Designing a minibinder against the mercuric resistance operon regulatory protein

Target, the bacterial mercuric resistance operon regulatory protein: MGSLKTGELAQQAGVNVETLRFYERKGLLPDPPRRQSGYRQYPEESVDRIRFIKRAQEVGFSLDEIRELLALRVRPGTTCSGVRQRVEQKIRDVRRKIADLEAIERALTELTASCSSRGPISECPILENLDGEFPSPREAKAKSRRP

Starting binder, 90 residues: GMSLEEFKALMRRLLNSSDPEEKERLLKELKKALEEKSKLSPEERRRLRAVFAQAFGFGFFDDEEDFDDFIGMLYDSFFGEDYDRRRRRR

Structure prediction before any mutation:
């Protein structure tokens, strides 16, 4: 009988008991059978299931999304297409995050292009730009705006 | 606000404590500090979630609602039922 008590499962999967309870509460880990003594008796496969959950979290899946992936795996005759669709959606989410970061990178690069690193801090173009919006450098300062 | 190192130290004490009264005090302190997390930058909040994930052996909480759900569960397991019962049954 390859079965595990709660503490043994936690140790082998590298999680705390509170983590196991949370995964059960979220429907990611099935409620295990009990021994005659009443203690939980987890199948050894539970270790691999928890490792799967942890890896899916690392790549950015929510626990609800992971529950859906796990449900697809247990249906006989299920093809990979449902899993592929969910991964494709995750890829689109990641691409949006990358595009946002690339826009920030471009804005910072433009700010450094406006600075020689030599002037007094009171005339720093980077700091002047951060006071305004990021559509462009503050061209208006070049006009005689001083009273 | 509480620094990231202070959060780590608080969490280590919580996880290593076997005294229910100390756990209650540490969880109240943790809750108070987390109520101020809106003052943290998005990157600081991300680091905080990573510290908790590592401490409990989760994968990373990219979804902040999942993190908040976990924190709520910890709080309920230590305070929710017992607090209500002590107040009602005393």
């Amino acid at each position: 009988m390859g079965s595990l008590k709660t503490g043994e499962l936690a140790q082998q999967a590298g999680v705390n008991v509170e983590t196991l309870r949370f995964y059960e509460r979220k429907g990611l880990l099935p409620d295990p059978p009990r021994r005659q003594s009443g203690y939980r008796q987890y199948p050894e496969e539970s270790v691999d299931r928890i490792r799967f959950i942890k890896r899916a979290q690392e790549v950015g899946f929510s626990l609800d999304e992971i529950r859906e992936l796990l449900a697809l795996r247990v249906r006989p005759g299920t093809t990979c297409s449902g899993v592929r669709q969910r991964v494709e959606q995750k890829i689109r989410d990641v691409r949006r995050k990358i595009a946002d970061l690339e826009a920030i990178e471009r804005a910072l690069t433009e700010l450094t292009a406006s600075c020689s690193s030599r002037g007094p801090i009171s005339e720093c173009p980077i700091l002047e730009n951060l006071d305004g919006e990021f559509p462009s450098p503050r061209e208006a300062k070049a006009k005689s705006r001083r009273p | 606000g509480m620094s990231l190192e202070e959060f780590k130290a608080l969490m280590r004490r919580l996880l290593n404590s076997s005294d229910p009264e100390e756990k209650e005090r540490l969880l109240k302190e943790l809750k108070k500090a987390l109520e101020e997390k809106s003052k943290l930058s998005p990157e600081e909040r991300r680091r905080l979630r990573a510290v908790f994930a590592q401490a409990f052996g989760f994968g990373f909480f990219d979804d902040e609602e999942d993190f908040d759900d976990f924190i709520g569960m910890l709080y309920d397991s230590f305070f929710g039922e017992d607090y209500d019962r002590r107040r009602r049954r005393r």

The site centers on target T19, F22 and Y23, a largely nonpolar patch bordered by charged E18, R21, R25 and K26. Binder helix 3 ends against target N16, and helix 4 lies across target F22 and its charged neighbors. The loop between these helices runs past target K54, Q57, E58, G60, S62 and K97. All structures here are modeled, so every effect on binding is a prediction, not a measurement. Edits always name binder residues, and each mutant is built from and compared with the best design so far.

1. L14F+F58M+M73F. Binder L14 in helix 1 has no steady target contact, loop residue F58 rests on target T19, F22 and Y23, and binder M73 in helix 4 meets target E18, R21, F22 and R25. The mutant is a predicted gain, and all three edits carry forward. M58 keeps the same partners, while F73 covers target R21, F22 and R25. Flexible methionine may fit the patch better, and a ring may suit the flat arginine and phenylalanine surfaces, but no edit can be credited alone.

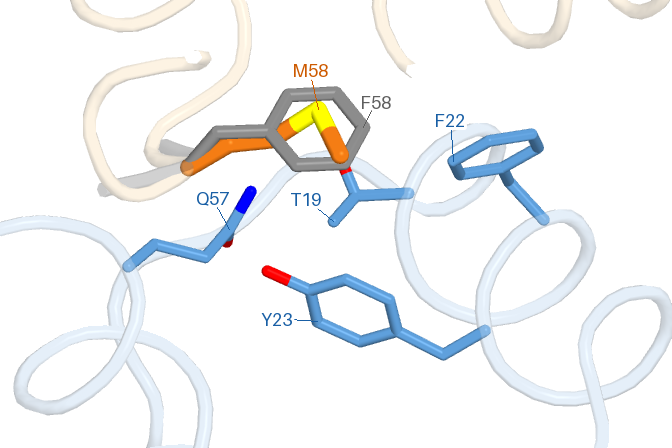
F58M beside target T19, F22, Y23 and Q57, with the old side chain gray, the new one orange and target residues blue. Here and below, any dashes link polar atoms that lie close in one sampled model; the description keeps to bonds found in a majority of the models.

2. G59T+F60Y+D69S. The backbones of binder loop residues G59 and F60 hydrogen-bond to target Q57 and E58, respectively. Binder D69 in helix 4 touches target F22 and forms a salt bridge with target K26. The result is a large predicted loss. The binder cannot be placed reliably, perhaps because branched threonine restricts the loop while serine gives up the charge pair.

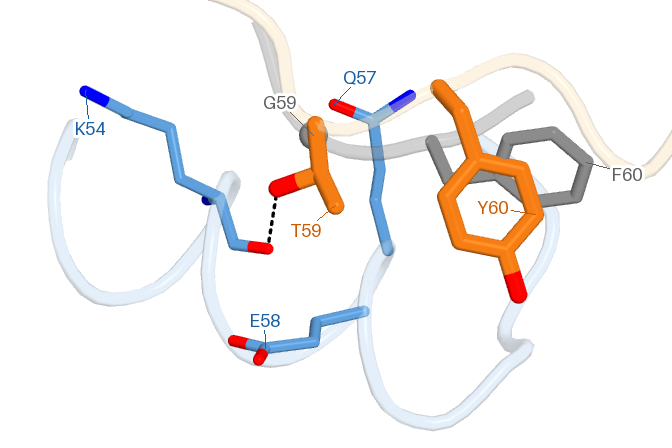
G59T+F60Y near target K54, Q57 and E58.

3. F56Y+F61L+D69E. Binder F56 in helix 3 lies against target N16 and E18, its backbone bonding to target N16 and T19. Loop residue F61 grazes target F22 and Q57, and binder D69 pairs with target K26. This mutant comes out far behind in the prediction, with no dependable binding arrangement. Although the edits are conservative, an added hydroxyl, a lost ring or a longer acid may upset a close fit.

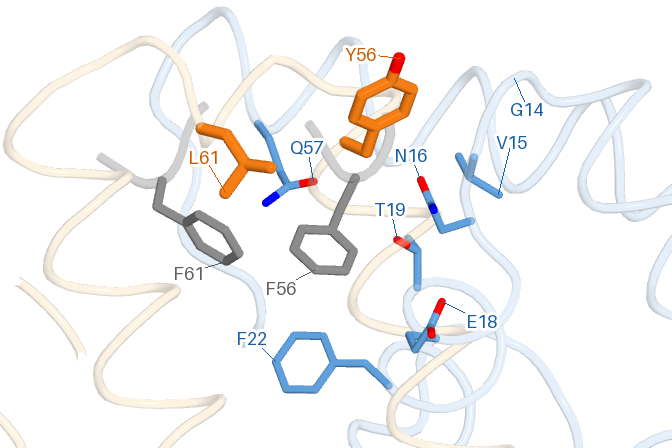
F56Y+F61L overlaid on the earlier pose, near target N16, E18, T19, F22 and Q57.

4. F56Y+F70W+L74Q. Binder F56 sits at target N16, E18 and T19, while helix 4 residues F70 and L74 touch target F22 and E18, respectively. The combination is expected to hurt badly. Its contacts are uncertain, but the larger aromatics may crowd the interface. F56Y is a suspect shared with the previous mutant.

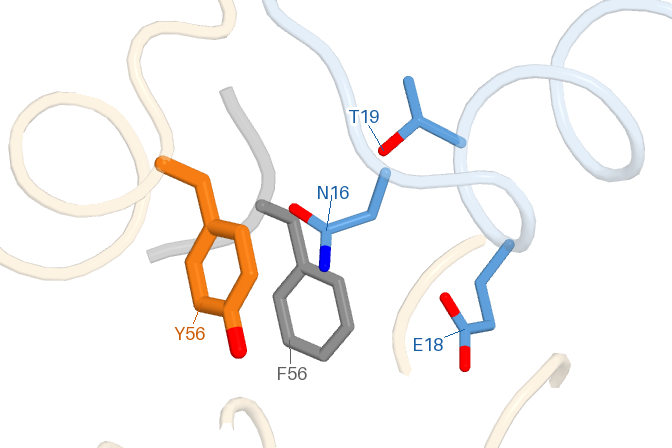
F56Y overlaid on the earlier pose, with target N16, E18 and T19.

5. G57S+F60Y+D63S. In the binder loop, G57 and F60 bond through their backbones to target K54 and E58, and binder D63 leans on target S62. A large predicted loss follows, and the model finds no convincing placement. Glycine allows backbone angles that serine disfavors, so loop strain is one possible cause.

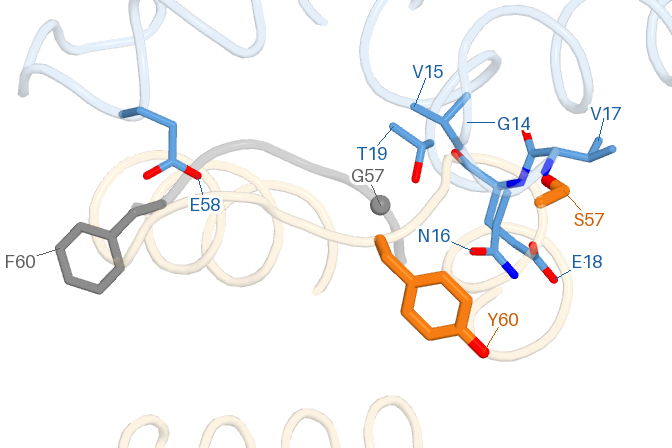
G57S+F60Y overlaid on the earlier pose, with target N16, E18, T19 and E58.

6. G59L+F60R+L74F. Binder G59 and F60 make backbone bonds to target Q57 and E58, and binder L74 touches target E18. These edits are predicted to be very harmful. The binder shifts: L59 lies against target Q57 and E58, R60 bonds to target Q57 and F61 instead of E58, and F74 only brushes target E18. Binder D62 leaves target G60 and K97 for S62 and takes over the bond to target L63 from binder D66, which now pairs with target K26. The new contacts apparently do not make up for displacing the loop.

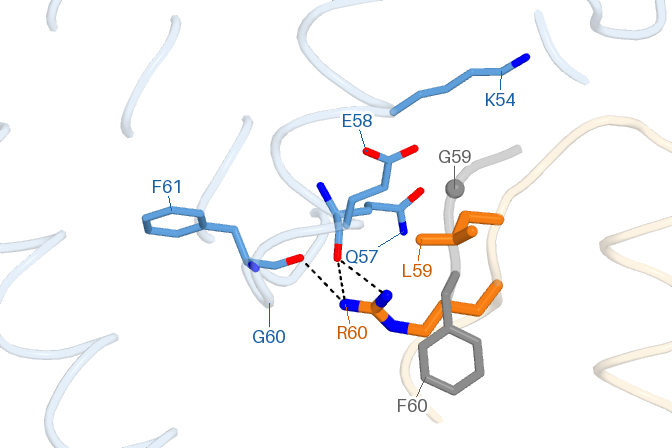
G59L+F60R among target K54, Q57, E58, G60 and F61.

7. A55Y+D62Y+F78R. Binder A55 in helix 3 grazes target N16, loop residue D62 touches target G60 and pairs with target K97, and binder F78 in helix 4 has no steady partner. The mutant is predicted to be harmless but no better, and is not kept. Y55 still only grazes target N16, Y62 rests on target E58 and G60, and R78 forms a salt bridge with target E18. Either the bridge to target K97 is dispensable or the new contacts offset its loss.

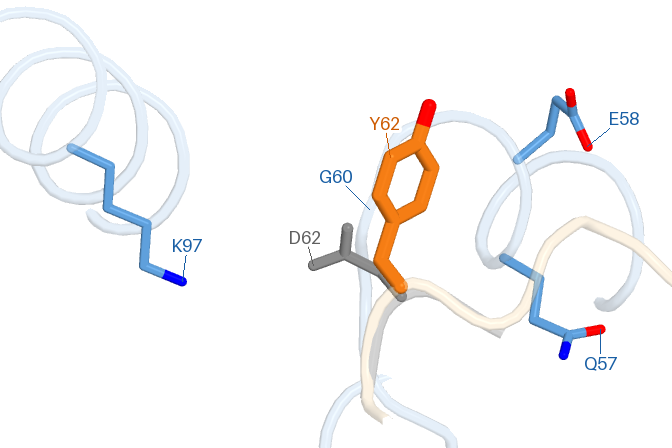
D62Y beside target Q57, E58, G60 and K97.

8. G59D+F60D+Y83F. Binder G59 and F60 hold target Q57 and E58 through the backbone, and binder Y83 in helix 5 lies against target R25. The prediction puts this mutant far behind, without a trustworthy interface. Two new acids near target E58 could be repelled, and losing glycine could also distort the loop.

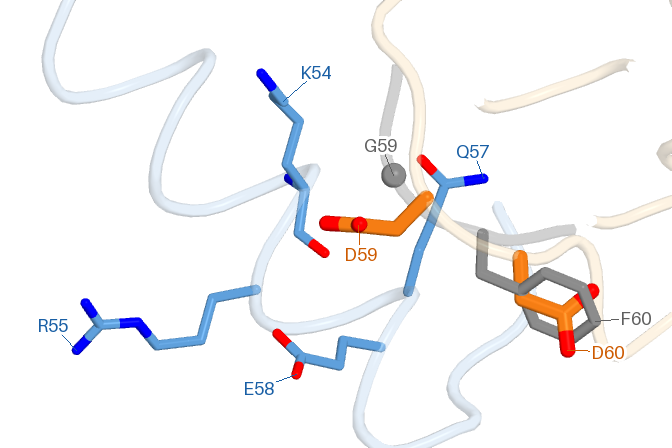
G59D+F60D near target K54, R55, Q57 and E58.

9. F56L+F61W+Y83F. Binder F56 contacts target N16, E18 and T19, binder F61 skims target F22 and Q57, and binder Y83 meets target R25. The outcome is a large predicted loss, and the binder's position is unresolved. Leucine may not reproduce the flat surface of F56, or tryptophan may be too bulky for the loop.

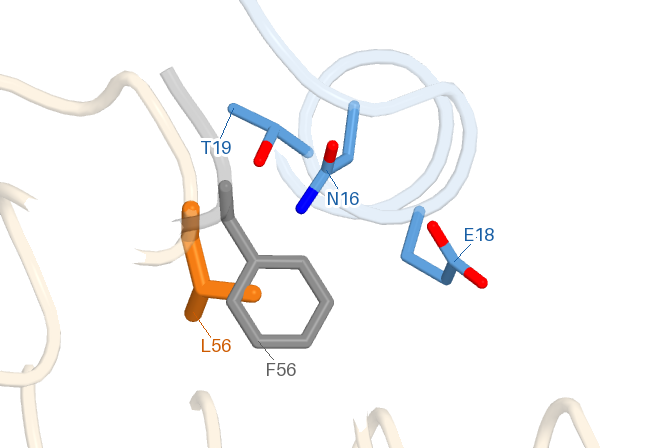
F56L beside target N16, E18 and T19.

10. L15I+F56W+D76Q. Binder L15 in helix 1 has no steady target contact, F56 sits against target N16 and E18, and binder D76 in helix 4 lightly touches target R25. The set is expected to hurt severely. No reliable complex emerges. With tyrosine, leucine and tryptophan all appearing in losses, position 56 may need phenylalanine's particular shape, though it is never edited alone.

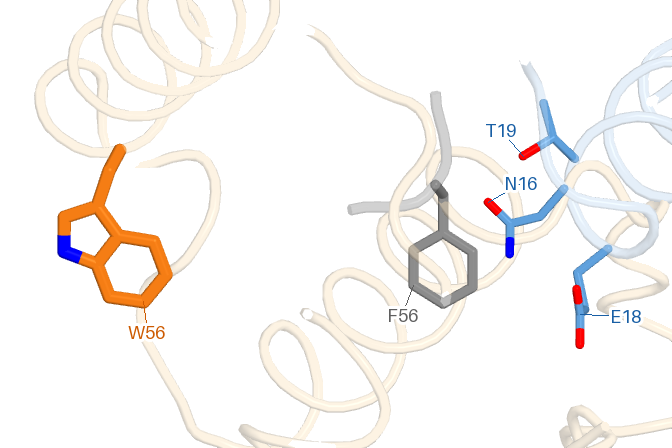
F56W overlaid on the earlier pose, near target N16, E18 and T19.

11. M58R+D63Y+F73V. Binder M58 covers target T19, F22 and Y23, binder D63 touches target S62, and binder F73 spans target R21, F22 and R25. This combination is predicted to be very harmful and leaves the docking uncertain. Arginine probably puts a charge where a nonpolar group fits, and valine offers much less surface than the ring it replaces.

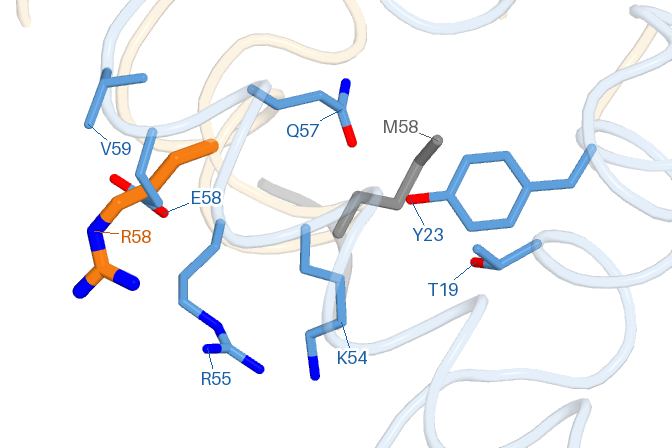
M58R overlaid on the earlier pose, with target T19, Y23, K54, Q57 and E58.

12. D62S+F73H+L74S. Binder D62 pairs with target K97, while binder F73 and L74 together cover target E18, R21, F22 and R25. The mutant falls far behind in the prediction. Its contacts cannot be read with confidence, but smaller, more polar residues at 73 and 74 plausibly weaken the packing face of helix 4.

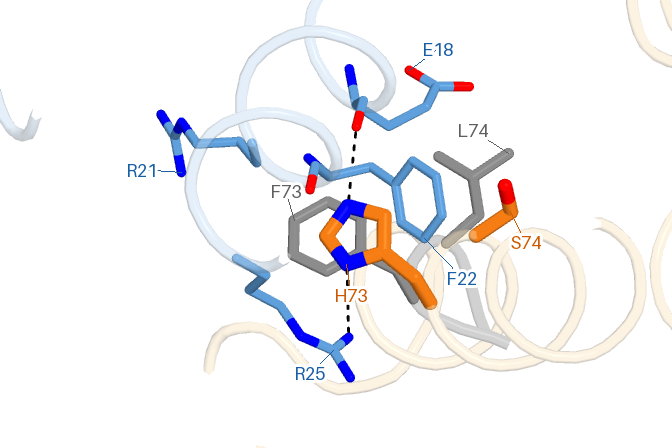
F73H+L74S facing target E18, R21, F22 and R25.

13. M58Q+F60K+F61L. In the binder loop, M58 covers the patch around target F22, F60 bonds to target E58, and F61 grazes target F22 and Q57. The predicted loss is large, with no settled placement. Glutamine is close to methionine in size, which suggests that polarity at 58 is costly, although removing two loop aromatics could matter as much.

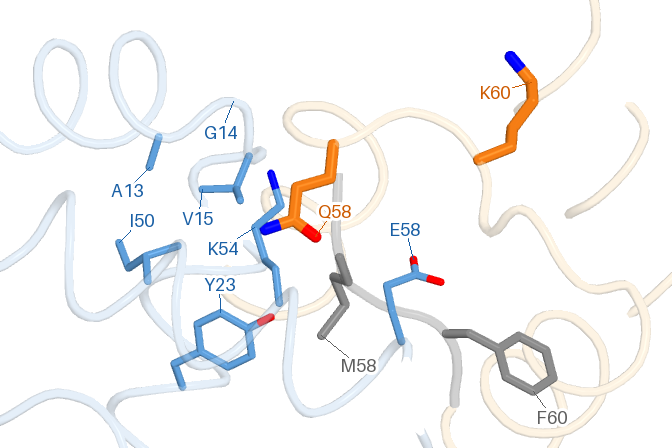
M58Q+F60K overlaid on the earlier pose, near target V15, Y23, I50, K54 and E58.

14. L15V+S77E+F78Y. Binder L15 in helix 1 and S77 and F78 in helix 4 all lack steady target contacts. The mutant comes out ahead in the prediction and becomes the best design so far, with all three edits kept. Y78 hydrogen-bonds to target E18, V15 brushes target N16, and E77 has no steady partner. Unedited binder K23 also gains a salt bridge with target E18. Better polar pairing around that glutamate is a likely reason, though the edits are not separated.

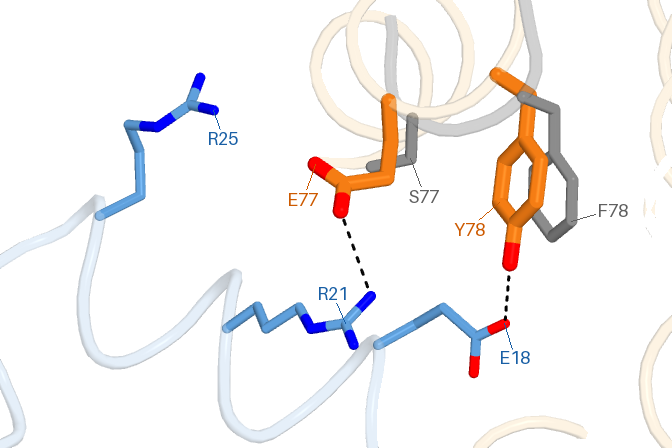
S77E+F78Y near target E18, R21 and R25.

15. E24R+S38D+D76E. Binder E24 and S38 in helix 2 make no steady target contact, and D76 now forms a salt bridge with target R25. The prediction is essentially unchanged, so the edits are not carried forward. E76 keeps the bridge, while R24 and D38 find no target partner. Charge seems to matter more than length at position 76.

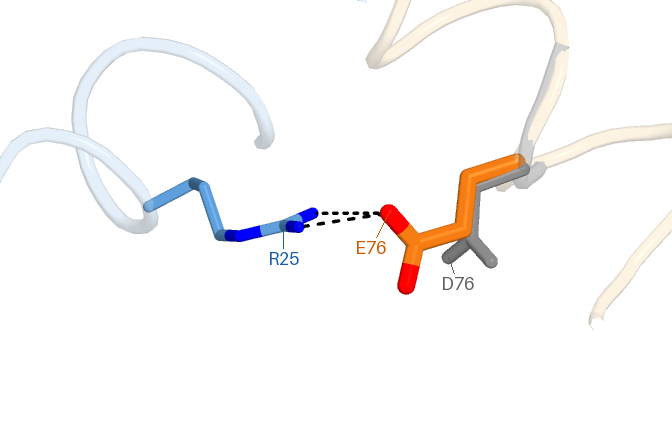
D76E beside target R25.

16. F56Y+M58D+D63G. Binder F56 meets target N16, E18 and T19, binder M58 covers target T19, F22 and Y23, and binder D63 touches target S62. Together the edits are expected to hurt greatly, and the model cannot seat the binder with any certainty. Burying aspartate against aromatic rings is probably costly, and F56Y may add to the damage.

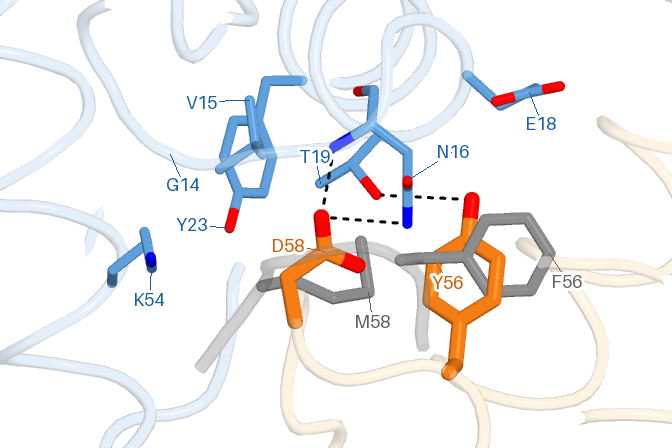
F56Y+M58D with target N16, E18, T19, Y23 and K54.

17. F61M+D69G+F70Y. Binder F61 skims target F22 and Q57, binder D69 and F70 both rest on target F22, and D69 also pairs with target K26. The result is a large predicted loss. Y70 adds hydrogen bonds to target T19 and M61 makes only light contacts, while G69 loses the salt bridge. The binder loop also loses its links from F60 to target E58 and from D62 to target G60 and K97. Glycine may destabilize helix 4, or accommodating the new hydroxyl may pull the loop away.

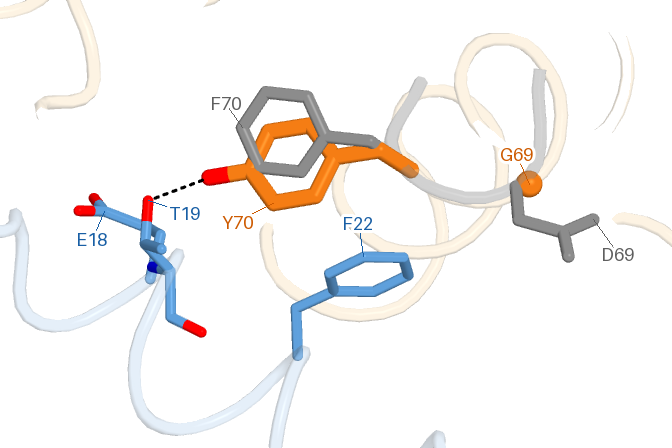
D69G+F70Y near target E18, T19 and F22, with the old binder overlaid on the new pose.

18. F14H+G59H+R88E. Binder F14 grazes target E18, G59 bonds to target Q57, and R88 in the binder's tail has no steady partner. The mutant comes out far behind in the prediction. H59 keeps its backbone bond and presses against target Q57 and E58, and binder Y78 adds packing with target E18, while H14 and E88 make no steady contact. However, the binder's F60 bond to target E58 and its D62 contacts with target G60 and K97 disappear. A side chain at 59 may disturb the neighboring loop, consistent with every other replacement there.

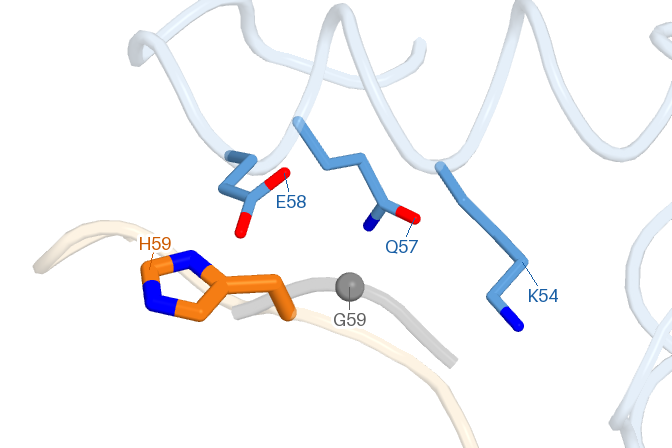
G59H beside target K54, Q57 and E58.

The best design overall is mutant 14, which carries L14F+L15V+F58M+M73F+S77E+F78Y. It is a large predicted gain over the start, and its interface is modeled with confidence.

Final binder: GMSLEEFKALMRRFVNSSDPEEKERLLKELKKALEEKSKLSPEERRRLRAVFAQAFGMGFFDDEEDFDDFIGFLYDEYFGEDYDRRRRRR

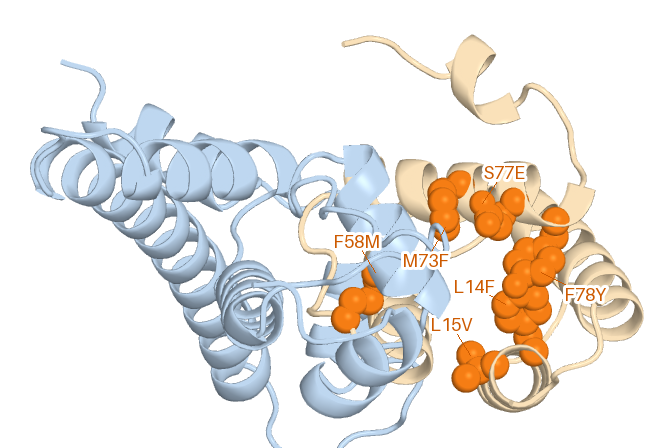
The final complex, with the target pale blue, the binder pale orange and side chains that differ from the start as orange spheres.

The predictions favor a nonpolar center against target T19, F22 and Y23, supplied by binder M58, F70 and F73, with binder F56 beside target N16 and binder L74 against target E18. They favor glycine at binder 57 and 59, in a loop whose backbone bonds to target K54, Q57 and E58. The bond from binder F60 to target E58 is missing in every losing mutant whose contacts can be read.

At the rim, the predictions favor acids at binder 69 and 76, facing target K26 and R25, with either aspartate or glutamate accepted at 76. They also favor polar partners for target E18, such as binder Y78 and K23. Binder D66 holds the backbone of target L63, while the pair between binder D62 and target K97 appears replaceable.

The predictions argue against replacing binder F56 or F60, adding a side chain at 59, placing polar or charged residues at 58, or trimming the nonpolar face of helix 4. Because the edits all come in groups, these preferences are inferences from recurring patterns.